Mutational analysis of a minibinder against a PEP-CTERM protein

The target was a PEP-CTERM protein-sorting domain-containing protein from Armatimonadota.

Target sequence: MKKLLGLLAVTSAASFGTAAVYFHATVGIDSMDEYGDPDNVVHLVDLGGGNPVTVNSVAWDVDLFADSPSYLSEISVAIMHTGLSGFTLTPGTGDNFPGSDTYTGGPDALGLVLPDGFLRLEFFEWYDDYIDDWDGVWEDGGLTFDYTVVPEPASMIALGAGFAAVMARRRRK

Starting binder sequence: SEREERGEEENRLFAEMDAMILGMVKEALASGMSPEEAEERVMAILSAYVERNPGSPISKVLMQASPRMQRRKIRRMIRRVLA

Co-folded model of the target and the binder:
């Protein structure tokens, strides 16, 4: 009994999930205002094609420019689902000075669930020196996302059957 | 630390560069130039400065911005002066 339940769970998990990679070019993207400002550049990316997605990780290789008196450390991107929950990435963390630099990092684990399969990227500044003007720019490079598309309904049925069996066992005890 | 010391030096150099550019912008506008003329005048002065002073710390920080980014900075300064 226990071995059959364990085998079913492993087999169901191993049968599903499509891994993929998405590269988001960051060429000439202005960095305007604090997070949430309507002037900010927002990109919506359909990764799921109608299915939920898990974004496993992000890596970056980007060229940034901060116009003085703005700092390289202020230039950021919010990596979120459309319900506005997720992560922020600041490639120039610690570089409290203007100018140009190149930042390479990651892959950093995210585990970000996109229930509608859409990745929302908002480019923003941690501190806004000029409310109606740009402070910096993502000049070149990009972000690399490793993601998995959520399995078919058949996988959900198998997982549901396993859960029901566990709940039935608990009730008998 | 070395990063903190680098930041202090670069911040000082960028502030000096900004003061120099702002002075050029103010002078061009005070001489009766349009915003477009002032932008072109300041770009020409900066290009000549870098050419004449290729090893200077100010030329190094000027060169961190592309000509496109330099123009955007100058246009912003002109807008602020005229406001």
């Amino acid at each position: 009994m226990k071995k059959l339940l364990g085998l079913l769970a492993v087999t169901s998990a191993a049968s599903f999930g499509t891994a993929a990679v998405y590269f988001h070019a960051t060429v000439g993207i202005d960095s305007m205002d604090e997070y949430g400002d309507p002037d900010n550049v927002v990109h919506l990316v359909d990764l799921g094609g109608g299915n939920p997605v898990t974004v496993n990780s992000v890596a970056w290789d980007v060229d940034l420019f901060a116009d003085s008196p703005s700092y390289l450390s202020e230039i950021s991107v919010a990596i979120m689902h459309t319900g506005l929950s997720g992560f922020t990435l600041t490639p120039g963390t610690g570089d409290n000075f203007p100018g140009s630099d190149t930042y390479t990092g990651g892959p950093d684990a995210l585990g970000l669930v996109l229930p509608d399969g859409f990745l929302r990227l908002e480019f923003f500044e941690w501190y806004d020196d000029y409310i109606d003007d740009w402070d910096g720019v993502w000049e070149d490079g990009g972000l690399t996302f490793d993601y998995t598309v959520v399995p078919e309904p058949a996988s959900m049925i198998a997982l549901g059957a396993g859960f029901a069996a566990v709940m039935a066992r608990r009730r008998r005890k | 630390s070395e990063r903190e010391e680098r930041g202090e030096e670069e911040n000082r150099l960028f502030a000096e560069m900004d003061a120099m550019i702002l002075g050029m912008v103010k002078e061009a506008l005070a001489s009766g130039m349009s915003p477009e003329e002032a932008e072109e005048r300041v770009m020409a002065i900066l290009s000549a400065y870098v050419e004449r002073n290729p090893g200077s710390p100010i030329s190094k920080v000027l060169m961190q911005a592309s000509p496109r980014m330099q123009r955007r900075k100058i246009r912003r300064m002109i807008r602020r002066v005229l406001a």

Nothing was measured in the laboratory, and all structures and binding effects are computed predictions.

The first design carried R3K, at a position in binder helix 1 where arginine formed a salt bridge with target Asp95. The variant showed essentially unchanged predicted binding. Lysine kept the bridge, suggesting that either positive side chain served, and the starting binder remained the current lead.

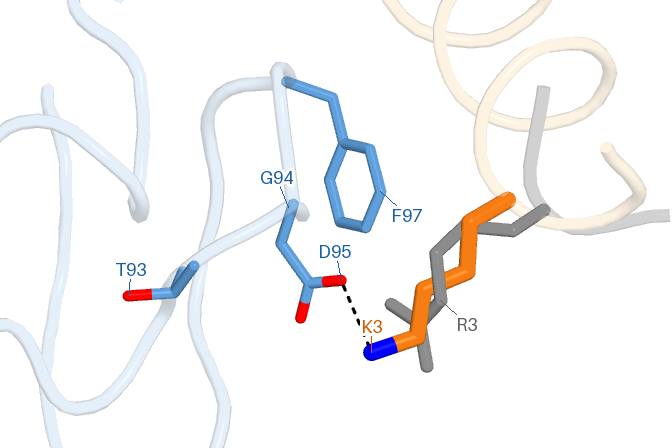
R3K near target Asp95 and Phe97, with the old side chain gray, the new one orange and target residues blue. Throughout, dashed lines are the polar contacts of just the one model drawn; only those that persist from model to model count as bonds in the text.

G7L replaced a helix 1 glycine that only grazed target Phe97. Engineered into the current lead, the mutation was predicted to preserve binding. Leucine lay against target Asn96 and Phe97, but the added contact brought no evident benefit, and it was not retained.

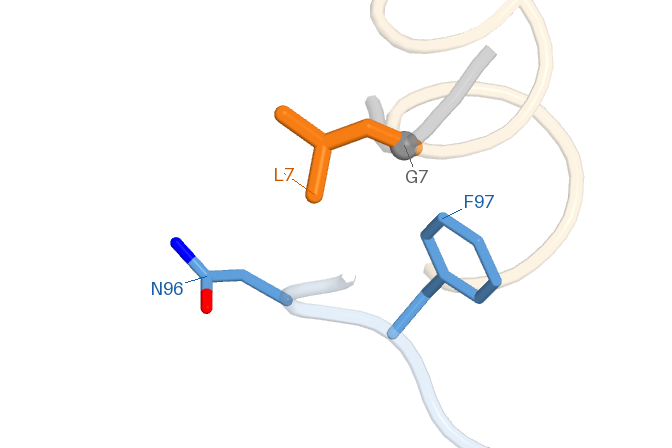
G7L beside target Asn96 and Phe97.

D18N altered a helix 1 aspartate that hydrogen-bonded to target Ser68. The modelled interface was plausibly as stable as before. Asparagine kept the bond, which evidently needed no charge, while other polar contacts were both gained and lost. The current lead stood.

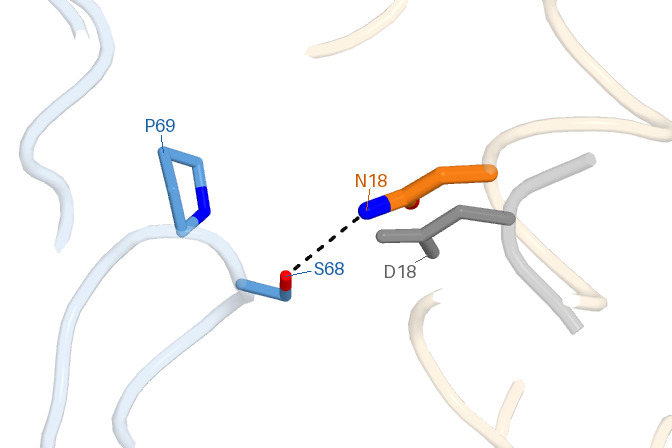
D18N beside target Ser68 and Pro69.

R6E/A65S/R80Q changed three binder residues: Arg6 rested on target Phe97, loop residue Ala65 met target Phe65, and Arg80 brushed target Asp132 and Asp133. This variant was predicted to bind about as tightly as the current lead. Glu6 made no steady contact, Ser65 kept the packing, and Gln80 skimmed target Tyr130. The positions appeared tolerant, although opposing effects could have cancelled, and the set was dropped.

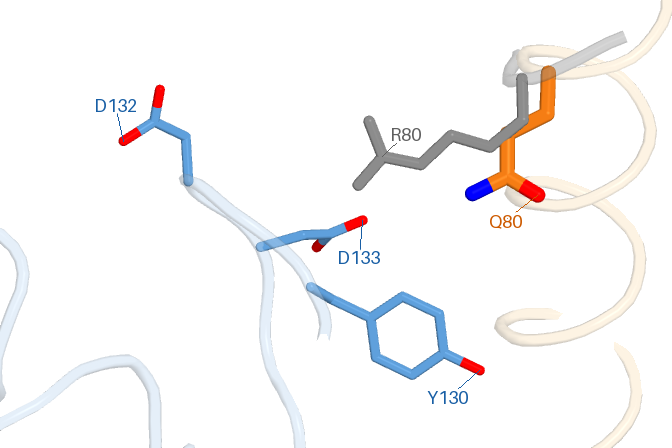
R80Q with target Tyr130, Asp132 and Asp133.

E10M replaced a helix 1 glutamate lying against target Phe97. The variant showed improved predicted binding and became the current lead. Methionine packed on the same ring, and binder Arg76 gained a hydrogen bond to target Tyr130. A nonpolar side chain probably suited the aromatic surface better than a carboxylate, particularly on so acidic a target.

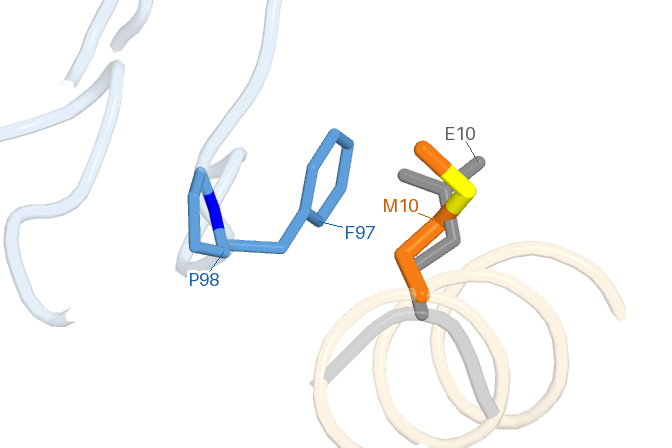
E10M beside target Phe97 and Pro98.

Q64S shortened a helix 3 glutamine that hydrogen-bonded to target Ser100 through both its backbone and its side chain. The mutation was predicted to loosen binding and was discarded. Serine kept only the backbone bond, and binder Arg76 lost its bond to target Tyr130. Serine was probably too short to replace the contact made by glutamine.

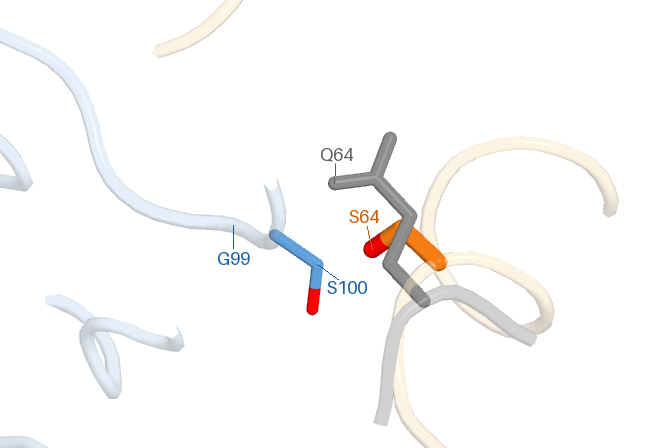
Q64S with target Gly99 and Ser100.

Q64M placed methionine at the same position, again removing the amide that bonded to target Ser100. The modelled interface was plausibly more stable, and this design became the current lead. Methionine made neither hydrogen bond but packed against target Phe65, Gly99 and Ser100, while binder Phe14 also reached target Phe65. Together with the serine result, this suggested that filling the space mattered more than hydrogen bonding.

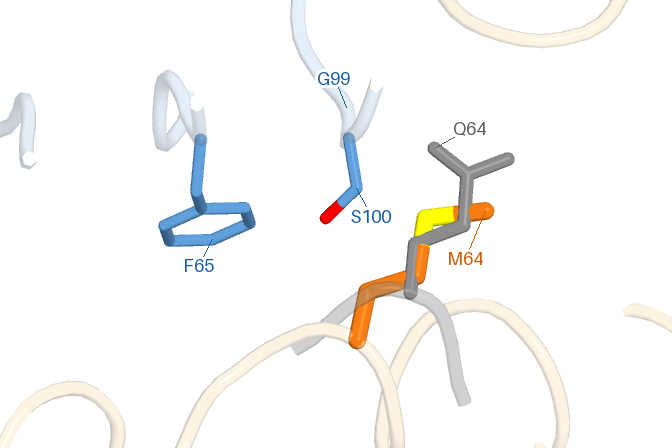
Q64M with target Phe65, Gly99 and Ser100.

R72P replaced a helix 4 arginine that formed a salt bridge with target Asp30. The variant was predicted to bind less tightly than the current lead and was set aside. Proline made no steady contact, and binder Met64 lost its packing against target Ser100. The lost charge pair and proline's tendency to distort helices could both have contributed.

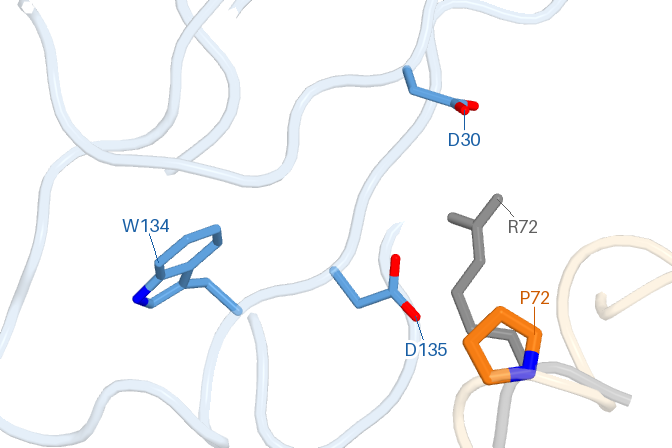
R72P with target Asp30, Trp134 and Asp135.

R72E/K73H/R79E changed three basic residues in helix 4. Binder Arg72 paired with target Asp30, Lys73 paired with target Asp67 and hydrogen-bonded to target Ser68, and Arg79 lightly touched target Asp133. The variant showed greatly reduced predicted binding and was rejected. It could not be placed on the target with confidence, so its contacts were unknown. Removing positive charges and adding negative ones opposite several aspartates probably caused repulsion, although no single mutation could be blamed.

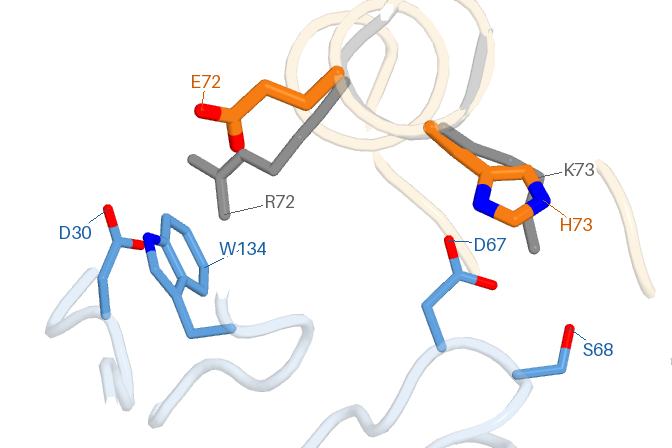
K73H and R72E, laid onto the earlier design's pose, with target Asp30, Asp67, Ser68 and Trp134.

R6H/N11R/I58V combined two mutations in helix 1 with one in helix 3. Binder Arg6 by then bonded to the target Ser100 backbone and paired with target Asp101, Asn11 rested on target Phe97, and Ile58 had no steady target contact. Together the mutations were predicted to tighten binding, and all three entered the current lead. His6 and Arg11 both packed on target Phe97, Arg11 hydrogen-bonded to the target Asn96 backbone, and Val58 stayed out of contact. Binder Arg72 also reached target Met32. Fuller enclosure of the Phe97 ring may have helped, but the individual contributions were not separated.

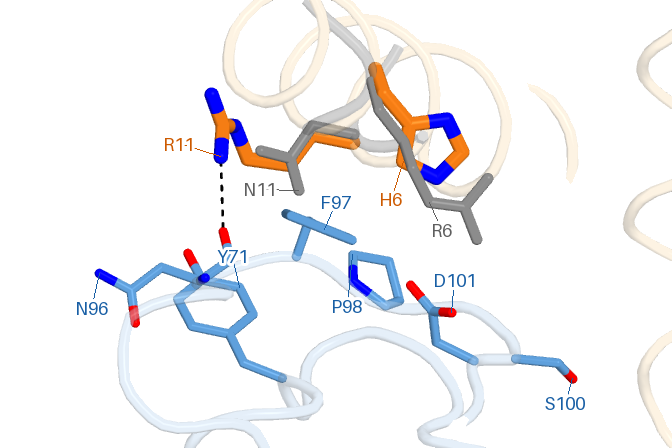
N11R and R6H with target Asn96, Phe97, Ser100 and Asp101.

F14M/R72K/R76L involved both helix 1 and helix 4. Binder Phe14 packed against target Phe65, Ser68, Pro98 and Gly99, Arg72 engaged target Asp30 and Met32, and Arg76 formed a salt bridge with target Asp135. The modelled interface was plausibly far less stable, and the design was abandoned. Met14 exchanged target Gly99 for Asp67, Lys72 lay against target Trp134, and Leu76 only grazed target Asp132 and Asp133. The loss of both salt bridges was a likely cause, as was removal of the aromatic ring.

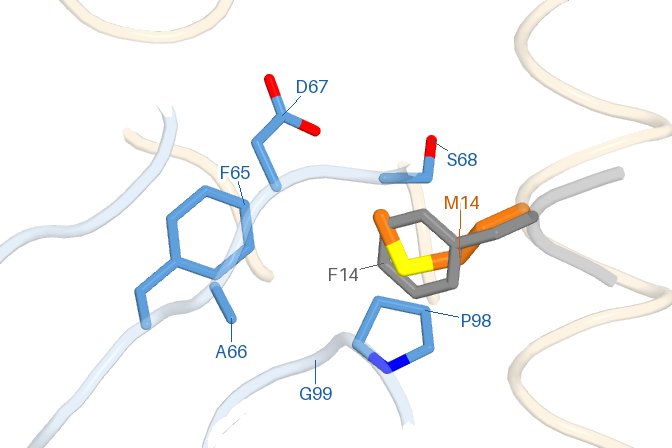
F14M with target Phe65, Asp67, Ser68, Pro98 and Gly99.

F14W alone enlarged the ring that sat among target Phe65, Ser68, Pro98 and Gly99. The variant was predicted to bind much less tightly than the current lead and was not kept. Tryptophan touched the same residues, but binder Met64 lost its packing on target Phe65 and Gly99, and binder Arg3 lost a salt bridge to target Asp101. The bulkier indole probably crowded a site that phenylalanine and Met64 had shared.

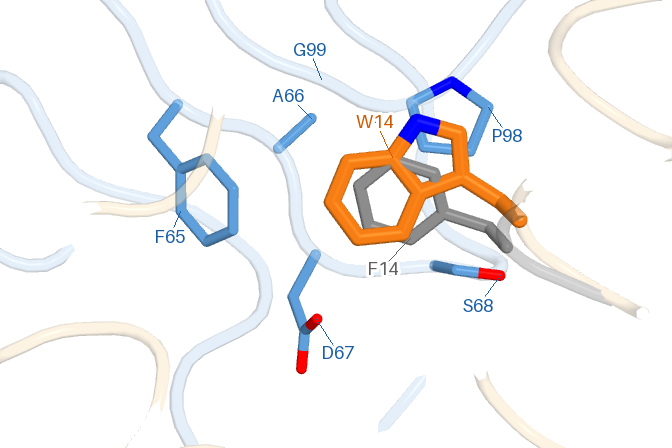
F14W with target Phe65, Ser68, Pro98 and Gly99.

K73R exchanged the helix 4 lysine that engaged target Asp67 and Ser68. The variant showed roughly unchanged predicted binding, and the current lead kept lysine. Arginine held the salt bridge but lost the hydrogen bonds to Ser68, while binder Arg76 also paired with target Asp67. Positive charge appeared to matter more here than those bonds.

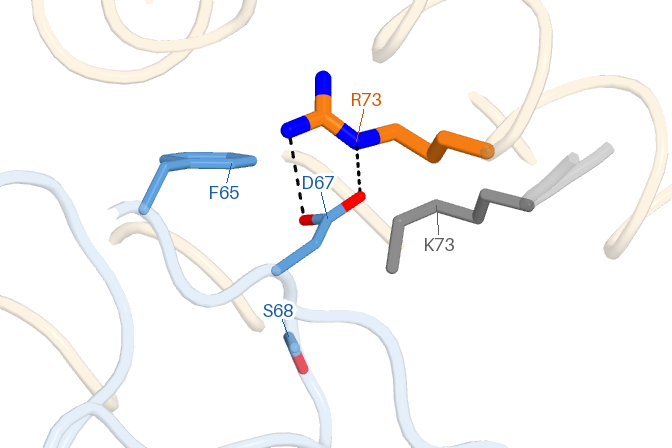
K73R with target Phe65, Asp67 and Ser68.

M69K put a charge at a helix 4 position that packed against target Phe65, Asp135 and Val137. The mutation was predicted to loosen binding and was not adopted. Lysine formed salt bridges with target Asp30 and Asp135 but lost contact with Phe65. The new pairs probably failed to offset the lost hydrophobic packing and the cost of partly burying a charge.

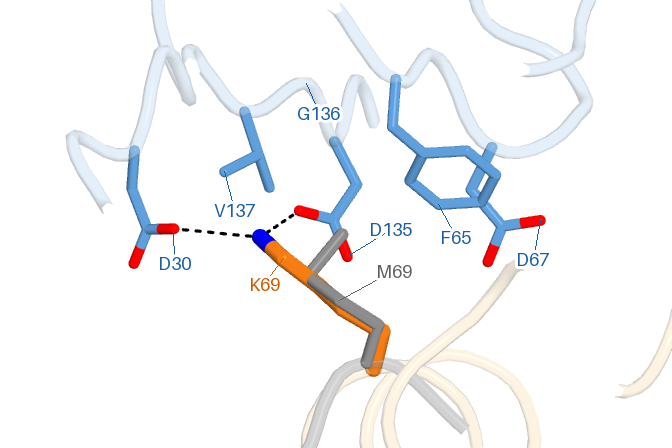
M69K with target Asp30, Phe65, Asp135 and Val137.

D18E/K73Q/R76F altered binder Asp18, which bonded to target Ser68, Lys73, which engaged target Asp67 and Ser68, and Arg76, which paired with target Asp135. The modelled interface was plausibly much less stable, and the current lead was retained. Glu18 only brushed target Ser68, Gln73 lay against target Asp67 without a salt bridge, and Phe76 scarcely reached target Trp134. The combined loss of these polar contacts probably explained the decline.

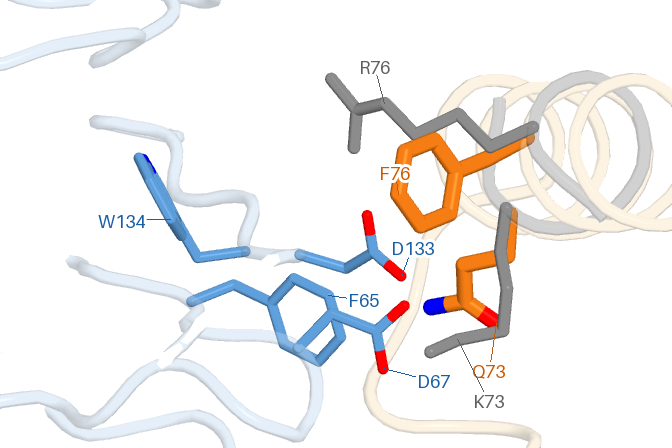
R76F and K73Q, with the old binder laid onto the new pose, near target Phe65, Asp67, Asp133 and Trp134.

The best design overall carried R6H/E10M/N11R/I58V/Q64M. It had a confidently modelled interface and was predicted to bind far better than the starting binder.

Final binder sequence: SEREEHGEEMRRLFAEMDAMILGMVKEALASGMSPEEAEERVMAILSAYVERNPGSPVSKVLMMASPRMQRRKIRRMIRRVLA

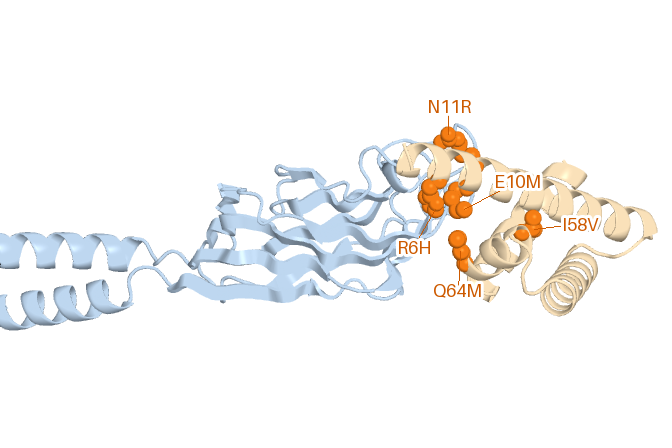
The final complex, with the target pale blue, the binder pale orange and the side chains that differ from the start as orange spheres.

The predictions favored well-fitted nonpolar side chains against the target's two contacted phenylalanines. Target Phe97 was best covered by binder Met10, accompanied by His6 and Arg11. The patch around target Phe65 and Gly99 favored binder Phe14, Met64 and Met69. Around these patches the models favored positive charge, with binder Arg3 facing target Asp95 and Asp101, Arg68 and Arg72 facing Asp30, lysine or arginine at binder position 73 facing Asp67, and Arg76 facing Asp135. Either aspartate or asparagine at binder position 18 served target Ser68. The predictions disfavored tryptophan at binder position 14, serine at 64, lysine at 69, proline at 72, and combinations that stripped helix 4 of its salt bridges.